Engineer: The target is putative cysteine-rich repeat secretory protein 14 (CRRSP14) from Arabidopsis thaliana: LNMNNPYLYHKCSANQGEYKLGSLYKKSLDSGIQQLSKDNEVFRGGFVYMDHTDPNGTLRVYITFQCRGDIYGSHCRSCFATARAELFKRCPRDKAAIIWYDQCFLEFSSISTGGKINYDDNICIDTARARPNAKTHTGDDSVLEFLRLFENLTNIAVTKRNNFVKDVEKPALYAAGEKRFGNKKIYVMVQCTHDLTPRACVECVNHNVRQFQDCYEDKPVGLKKGARVLGRSCNFRFERYPFVNAKTSPNYLKF

The starting binder is this nanobody: QVQLQESGGGLVQAGGSLRLSCTTSGFTFSYYAMSWFRQAPGEEREFVGAISASGWNTDYADSVKGRFTISRDNAKNTFYLQMNSLKTEDTAVYYCAADRSYYFWYHSSEYDYWGQGTQVTVSS

The predicted pose of the binder on its target:
């Protein structure tokens, strides 16, 4: 199990305004975050969307937290603690903000976000060093094989339950796997926020894969050493090395 | 130049069957997801069904599940809709659409290429 949990990115969303220190909004936000921090079911399941108000019901904040689909329990809780501390440090007055770590993300907002795809602020991250004029494989077959692996993962994510979380019939909206391409292996993952429907998850991942192609001037994705797209509603990643725990990844595809 | 052309529409009695075809040219068909949409007068285009570029995954609108079947023949660059047990509410112009995607889309706005449409009229 890789215990590294690097910071990836954050966004303080100016378009929802700022709150004042000591304000009721800040108190509601802190109350919601604290309630989340004490809820063991969140860290057992790895996801929460919270529509929270203060005890007097005067202001609403919306909080989303999700661990990567192979991360549960104490590792998920540890990522939350790190994300919580850094998000408030980096975005101390914004009514909406998000921070991504390798193993989780944490978001809050003054506007309801549950169940809706949000395409704002997608981030392309290339884990290989940028290279001008990076060469592509000749022939379309290697790109097609790579895309077929993503197709298989997307189908698994939107059709199969998470067998590591009891009593949840909804599809996991997460899948990971590996495939050999010649003498090399590719490791891949897709994940949607668990509040999406299966159809919304398909659309989110399709959109983010299309956006990823734009990040590299239409060069085939399967020819890069590794990359990821971080999104508010879904993300995907591929690498030339393992980056998820296959033993705790539900429905892991090996080919 | 990309072209999509629907055929097979026409007038049919309720309970009957039709098979629509969409022939394509100007792109590598095996890289494209394909979808059927339909539009009744005064309504927005409605998702009918889609198939991934590989042919491995399909989905259908609830109103047509069990009655309609989508398939594709990558060797012939042709995409099909088999329509059985037709109802009067199936009356619409049917469009095929294509997009370079590893899966498919449910919203019409996501498809880059469209045919001209073929009329299907189901009489009582």
């Amino acid at each position: 199990l890789n215990m590294n949990n690097p910071y990836l990115y954050h966004k303080c969303s100016a378009n929802q305004g700022e709150y004042k220190l000591g304000s009721l909004y800040k108190k509601s936000l802190d109350s919601g975050i604290q309630q989340l921090s004490k809820d063991n079911e969140v860290f057992r399941g790895g996801f929460v969307y919270m529509d929270h108000t203060d005890p007097n019901g005067t202001l609403r904040v919306y909080i989303t937290f999700q661990c990567r689909g192979d991360i549960y329990g104490s590792h998920c809780r540890s990522c939350f603690a790190t994300a919580r501390a850094e998000l408030f440090k980096r975005c101390p007055r914004d009514k909406a903000a998000i921070i991504w770590y390798d193993q989780c993300f944490l978001e809050f907002s003054s506007i309801s976000t549950g169940g809706k795809i949000n395409y704002d602020d997608n981030i392309c991250i290339d884990t290989a060093r940028a290279r001008p004029n990076a060469k592509t494989h000749t022939g379309d077959d290697s790109v097609l094989e790579f895309l077929r692996l993503f197709e298989n993962l997307t189908n698994i994510a939107v059709t199969k339950r998470n067998n590591f979380v009891k009593d949840v019939e909804k599809p996991a909206l997460y899948a990971a796997g590996e495939k050999r391409f010649g003498n090399k292996k590719i490791y891949v993952m897709v994940q949607c926020t668990h509040d999406l429907t299966p159809r919304a998850c398909v659309e989110c991942v399709n959109h983010n894969v299309r956006q990823f192609q734009d990040c590299y001037e239409d060069k085939p994705v399967g020819l890069k050493k590794g990359a990821r797209v971080l999104g508010r509603s879904c993300n995907f990643r591929f690498e030339r090395y393992p980056f998820v725990n296959a033993k705790t990844s539900p429905n892991y595809l090996k080919f | 130049q990309v072209q999509l052309q629907e055929s097979g529409g026409g007038l049919v009695q309720a309970g009957g069957s039709l098979r629509l075809s969409c022939t394509t040219s100007g792109f590598t068909f095996s890289y494209y997801a394909m979808s059927w949409f339909r539009q009744a007068p005064g309504e927005e285009r409605e998702f009918v069904g889609a198939i991934s570029a590989s042919g491995w995954n399909t989905d259908y609108a609830d109103s047509v599940k069990g009655r309609f079947t989508i398939s594709r023949d990558n060797a012939k660059n042709t995409f099909y809709l088999q329509m059985n047990s037709l109802k009067t509410e199936d009356t619409a112009v049917y469009y095929c659409a294509a997009d370079r995607s590893y899966y498919f889309w449910y919203h019409s706005s996501e498809y880059d290429y469209w045919g001209q449409g073929t009329q299907v009229t189901v009489s009582s």

Where does it sit?

Analyst: On a mostly helical surface, running from Leu144 to Val158 and from Arg199 to Arg210 of the target. The binder's CDR2 loop mainly meets the first stretch, while CDR3 spans both. Numbering is sequential along each chain, with no antibody scheme. Nothing here is measured: structures and effects on binding alike are predictions.

Engineer: What does N57Q in CDR2 do?

Analyst: Predicted affinity falls sharply. Binder Asn57 hydrogen-bonds to target Glu151 and rests against Asn155, whereas the mutant has no reliable placement. Glutamine keeps the amide but holds it one carbon farther out, so reach probably matters here. The starting sequence remains the working design.

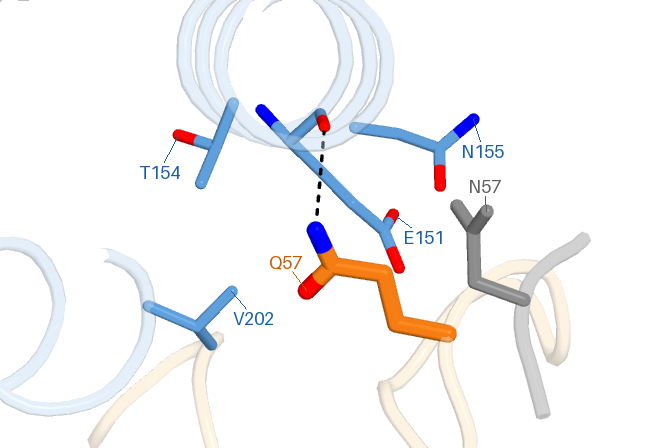
N57Q near target Glu151, Thr154, Asn155 and Val202, with the old side chain gray, the new one orange and target residues blue. Throughout, dashed lines are the polar contacts of just the one model drawn; the text follows the consensus of the predictions, so the two can differ.

Engineer: And W56E, next door?

Analyst: The predicted effect is positive, and W56E enters the working design. Binder Trp56 lies against target Arg148, Glu151 and Asn152. Glutamate only grazes the last two, and binder Tyr31 loses its contact with target Asp140. Those losses don't explain the gain, though a negative charge may suit the neighborhood of Arg148.

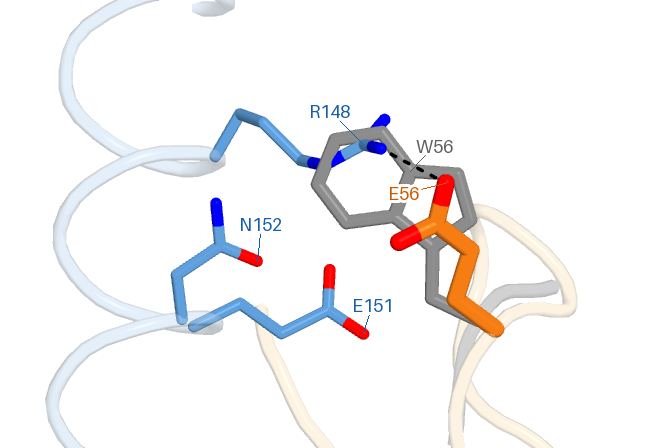
W56E beside target Arg148, Glu151 and Asn152.

Engineer: How does S54N fare in the same loop?

Analyst: It is strongly disfavored by the calculation. Binder Ser54 hydrogen-bonds to target Glu151, and with asparagine the complex becomes uncertain. A larger amide may not fit where the small hydroxyl meets the carboxylate, so serine stays.

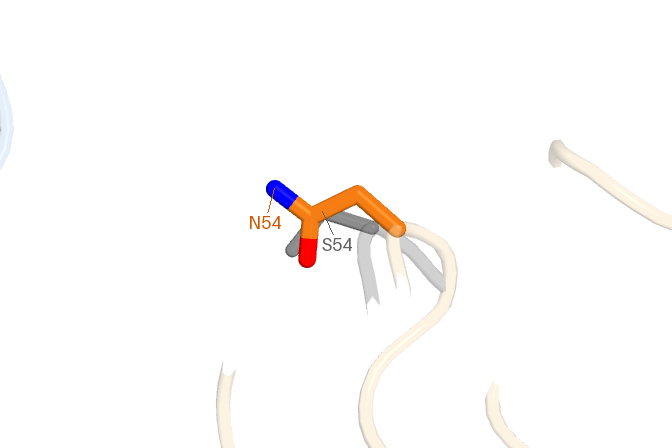
S54N, with the old binder laid onto the new pose and no target residue close enough to draw.

Engineer: What about Y106H in CDR3?

Analyst: That mutation is predicted to weaken binding greatly. Binder Tyr106 lies across target Arg199, Val202 and Glu203, and its backbone hydrogen-bonds to Glu203. The mutant cannot be placed with confidence. Histidine has the same backbone groups, so the likelier problem is its smaller, more polar ring.

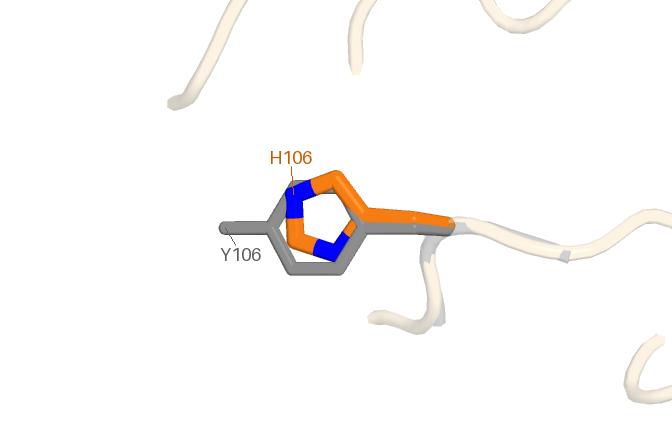
Y106H, with the old binder superimposed on the new pose and no target residue within drawing range.

Engineer: And the same swap earlier in that loop, Y103H?

Analyst: Predicted affinity decreases steeply. Binder Tyr103 bridges the helical stretches, touching target Glu151, Thr154 and Asn155 on one and Val202 on the other. Histidine yields no dependable arrangement, perhaps because it cannot fill that space. Both tyrosines are retained.

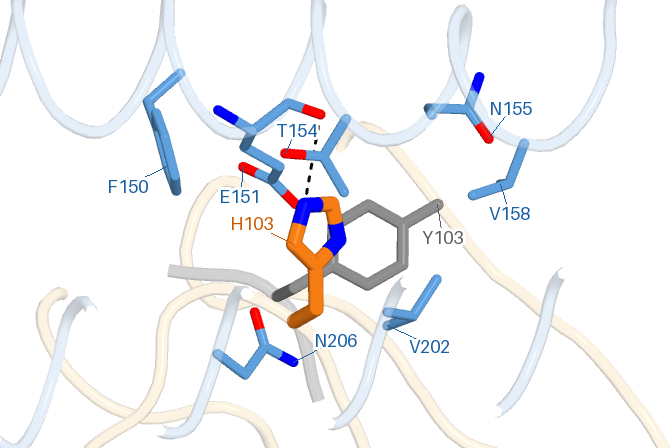
Y103H among target residues including Glu151, Thr154, Asn155 and Val202.

Engineer: What happens with E110Q, late in CDR3?

Analyst: The predicted effect is negative, so glutamate stays. Binder Glu110 forms a salt bridge with target Arg210 but sits near the like-charged Glu203. Neutral glutamine only brushes them, and relieving the repulsion apparently doesn't repay the lost bridge. Elsewhere, binder Asn57 gains a hydrogen bond to target Asn155, while binder Ser101 loses its bond to target Asn206 and binder Tyr31 leaves target Leu144.

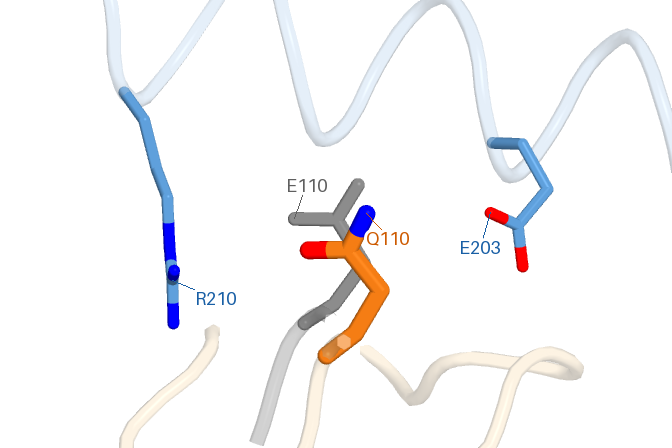
E110Q beside target Glu203 and Arg210.

Engineer: How does F104M, in the middle of CDR3, compare?

Analyst: The calculation disfavors it heavily, and phenylalanine is kept. Binder Phe104 hydrogen-bonds to target Asn206 through its backbone, which doesn't explain why the methionine mutant lacks a trustworthy pose. The ring may help hold the loop in shape.

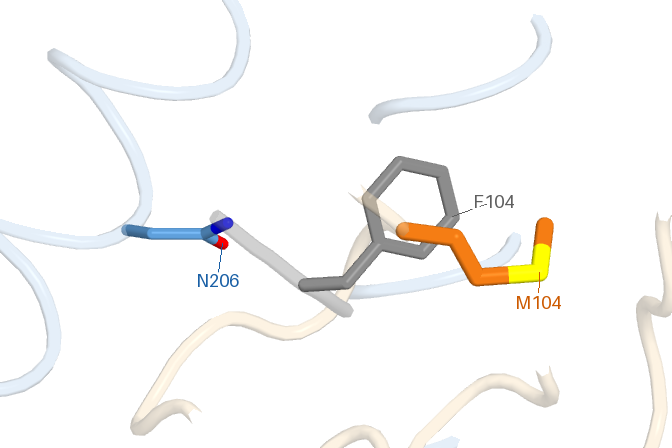
F104M beside target Asn206.

Engineer: Back at position 110, what does E110R do?

Analyst: Predicted affinity rises. Binder Glu110 pairs with target Arg210; arginine instead forms a salt bridge with target Glu203 and hydrogen-bonds to target Tyr119 and His207. Turning repulsion into attraction plausibly supplies what glutamine cannot. Target Arg210 loses its packing with binder Trp105 but gains a hydrogen bond to the backbone of binder Arg100. The working design now carries W56E and E110R.

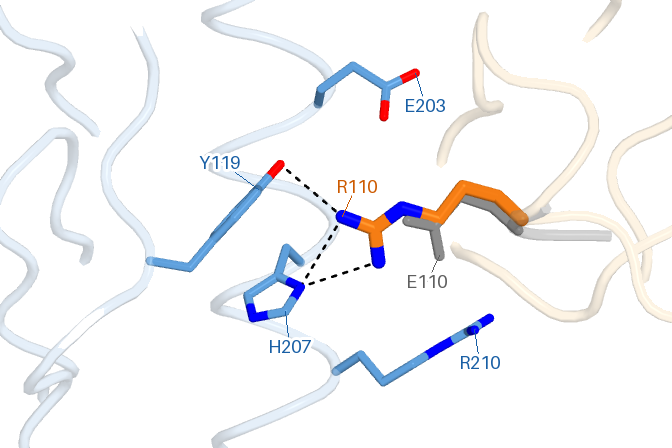
E110R with target Tyr119, Glu203, His207 and Arg210.

Engineer: What about S54Q in CDR2?

Analyst: Predicted affinity falls a long way, so serine remains. In the working design, binder Ser54 sits against target Arg148 while bonding to Glu151. Glutamine, like asparagine, leaves the pose unresolved, which suggests too little room for either amide.

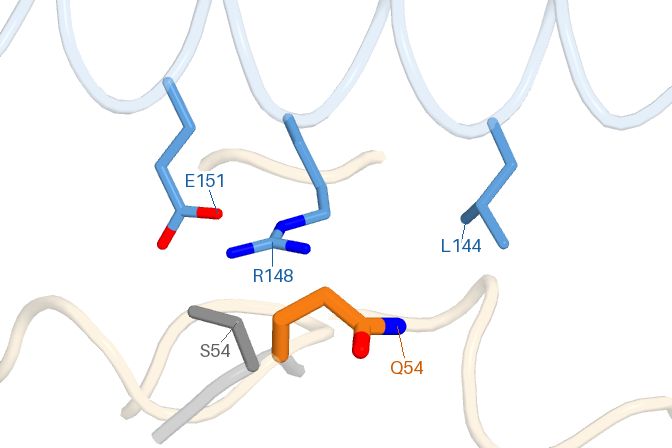
S54Q near target Leu144, Arg148 and Glu151.

Engineer: And its neighbor, A53M?

Analyst: Predicted affinity is essentially unchanged. Binder Ala53 has no consistent contact with the target, while methionine reaches target Leu147. Binder Ser52 also settles against target Glu151, but binder Ser101 loses its hydrogen bond to target Asn206. These changes may cancel, and the mutation is not carried forward.

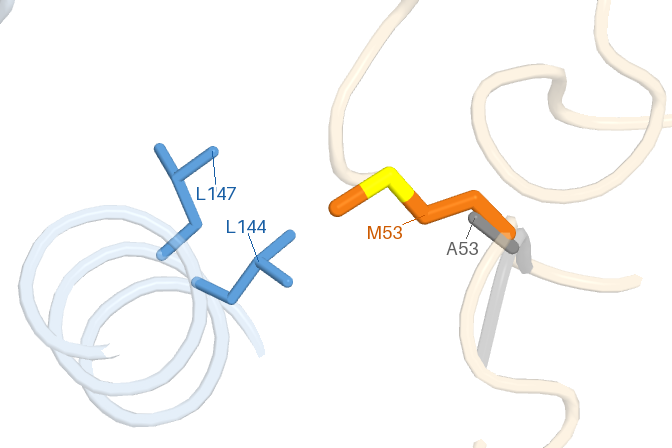
A53M beside target Leu144 and Leu147.

Engineer: What does A53Y give?

Analyst: The predicted effect is about neutral, so alanine stays. Tyrosine extends toward target Leu144, Leu147, Arg148 and Glu151, which alanine doesn't engage, but only skims them. Such light contact seems to add little.

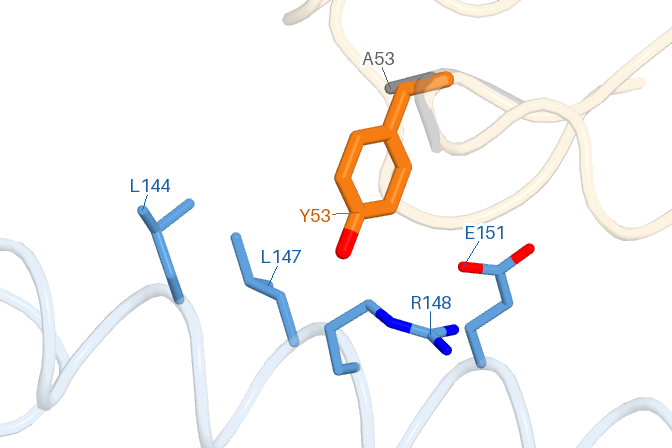
A53Y facing target Leu144, Leu147, Arg148 and Glu151.

Engineer: And A53W?

Analyst: It is predicted to strengthen binding. Unlike alanine, tryptophan nestles against target Leu144, Leu147 and Arg148 and hydrogen-bonds to Glu151. Its broad indole offers both a nonpolar face and an NH donor, which may explain its advantage over methionine and tyrosine. A53W joins W56E and E110R in the working design.

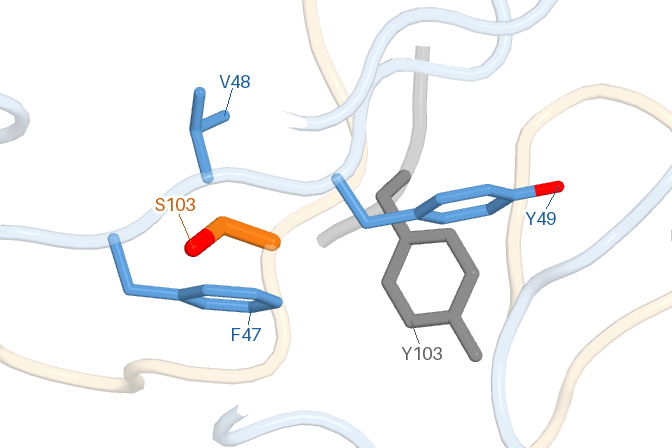
Y103S, with the old binder laid onto the new pose and target Phe47, Val48 and Tyr49 drawn.

Engineer: Y103S comes just before that mutation, while position 53 is still alanine. How does it fare?

Analyst: The predicted effect is strongly negative, and tyrosine is kept. Serine has a hydroxyl but lacks the ring that binder Tyr103 sets against target Glu151, Thr154, Asn155 and Val202, and no convincing complex emerges. Together with Y103H, this suggests that the position needs a large aromatic side chain, whose packing a polar group cannot replace.

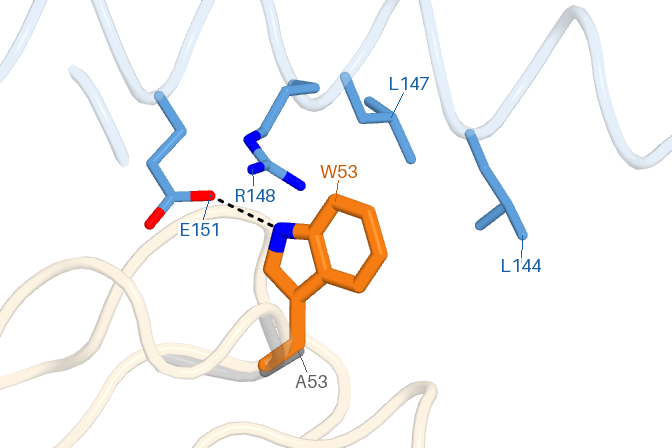
A53W facing target Leu144, Leu147, Arg148 and Glu151.

Engineer: With Trp53 in the binder, what does Y102H do in CDR3?

Analyst: Predicted affinity decreases greatly. Binder Tyr102 sits among target Phe150, Glu151, Thr154, Asn206 and Val209, and hydrogen-bonds to Thr154. The mutant has no well-defined position. Histidine is probably too short and polar for this partly hydrophobic groove, so tyrosine stays.

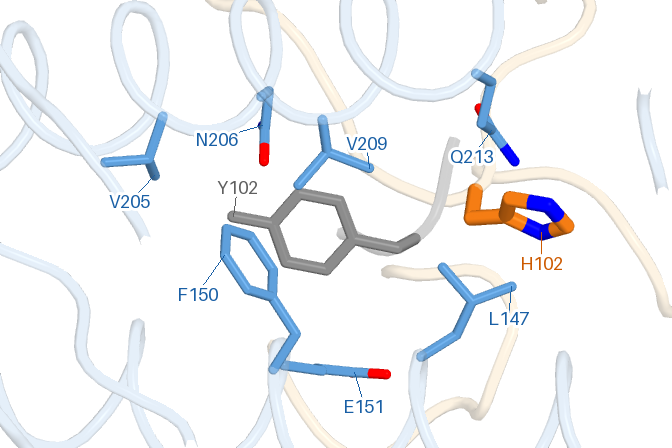
Y102H among target residues including Phe150, Glu151, Asn206 and Val209.

Engineer: And R100W, near the start of CDR3?

Analyst: It is disfavored by the calculation. Tryptophan preserves the backbone hydrogen bond from binder Arg100 to target Arg210 and adds packing against target Thr138 and Gln213. Binder Tyr31 also gains contact with target Thr138 and Gly139. However, binder Glu56 now lies near target Glu151, and that repulsion may outweigh the added packing. Arginine is retained.

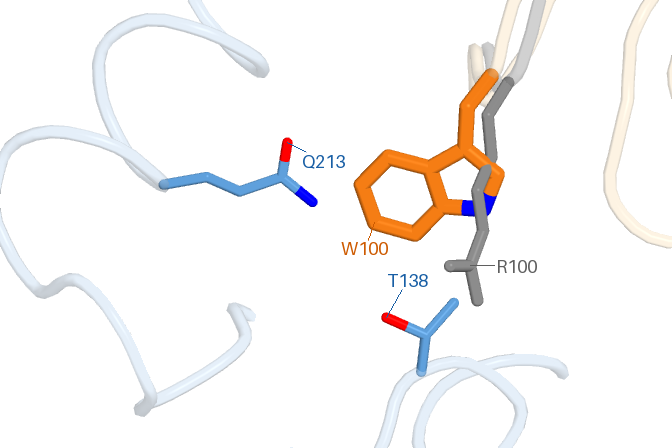
R100W beside target Thr138 and Gln213.

Engineer: Which design ranks highest overall?

Analyst: The one combining A53W, W56E and E110R. Its predicted affinity is far above that of the start, and its interface is modelled with confidence. In this complex, binder Glu56 forms a salt bridge with target Arg148.

Its sequence is: QVQLQESGGGLVQAGGSLRLSCTTSGFTFSYYAMSWFRQAPGEEREFVGAISWSGENTDYADSVKGRFTISRDNAKNTFYLQMNSLKTEDTAVYYCAADRSYYFWYHSSRYDYWGQGTQVTVSS

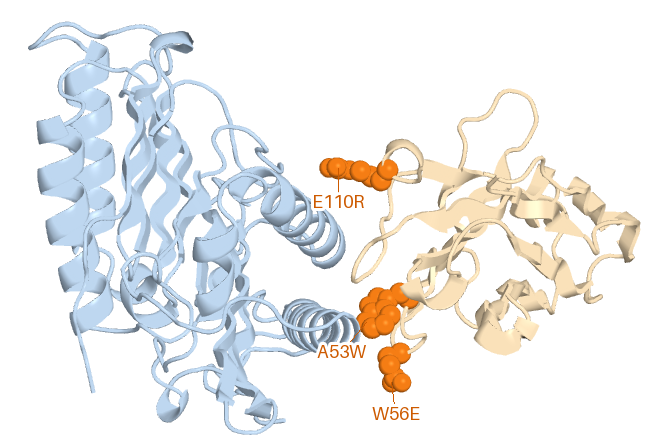
The whole final complex, with the target pale blue, the binder pale orange and the side chains changed by A53W, W56E and E110R as orange spheres.

Engineer: So what does this target want from a binder?

Analyst: The predictions favor an aromatic CDR3 core, with Tyr102, Tyr103 and Tyr106 against the helices and Phe104 possibly supporting the loop. In CDR2, they favor short polar side chains at 54 and 57 to meet target Glu151, and tryptophan at 53 to cover target Leu144 and Leu147.

They also favor complementary charges: binder Glu56 near target Arg148, and binder Arg110 near target Glu203. Binder Asp59 and Asp99 pair with target Arg199 and Arg210, respectively, though no mutant tests them.

They disfavor shrinking the core tyrosines, replacing Phe104 with methionine, lengthening the side chains at 54 or 57, and putting glutamine at 110 or tryptophan at 100.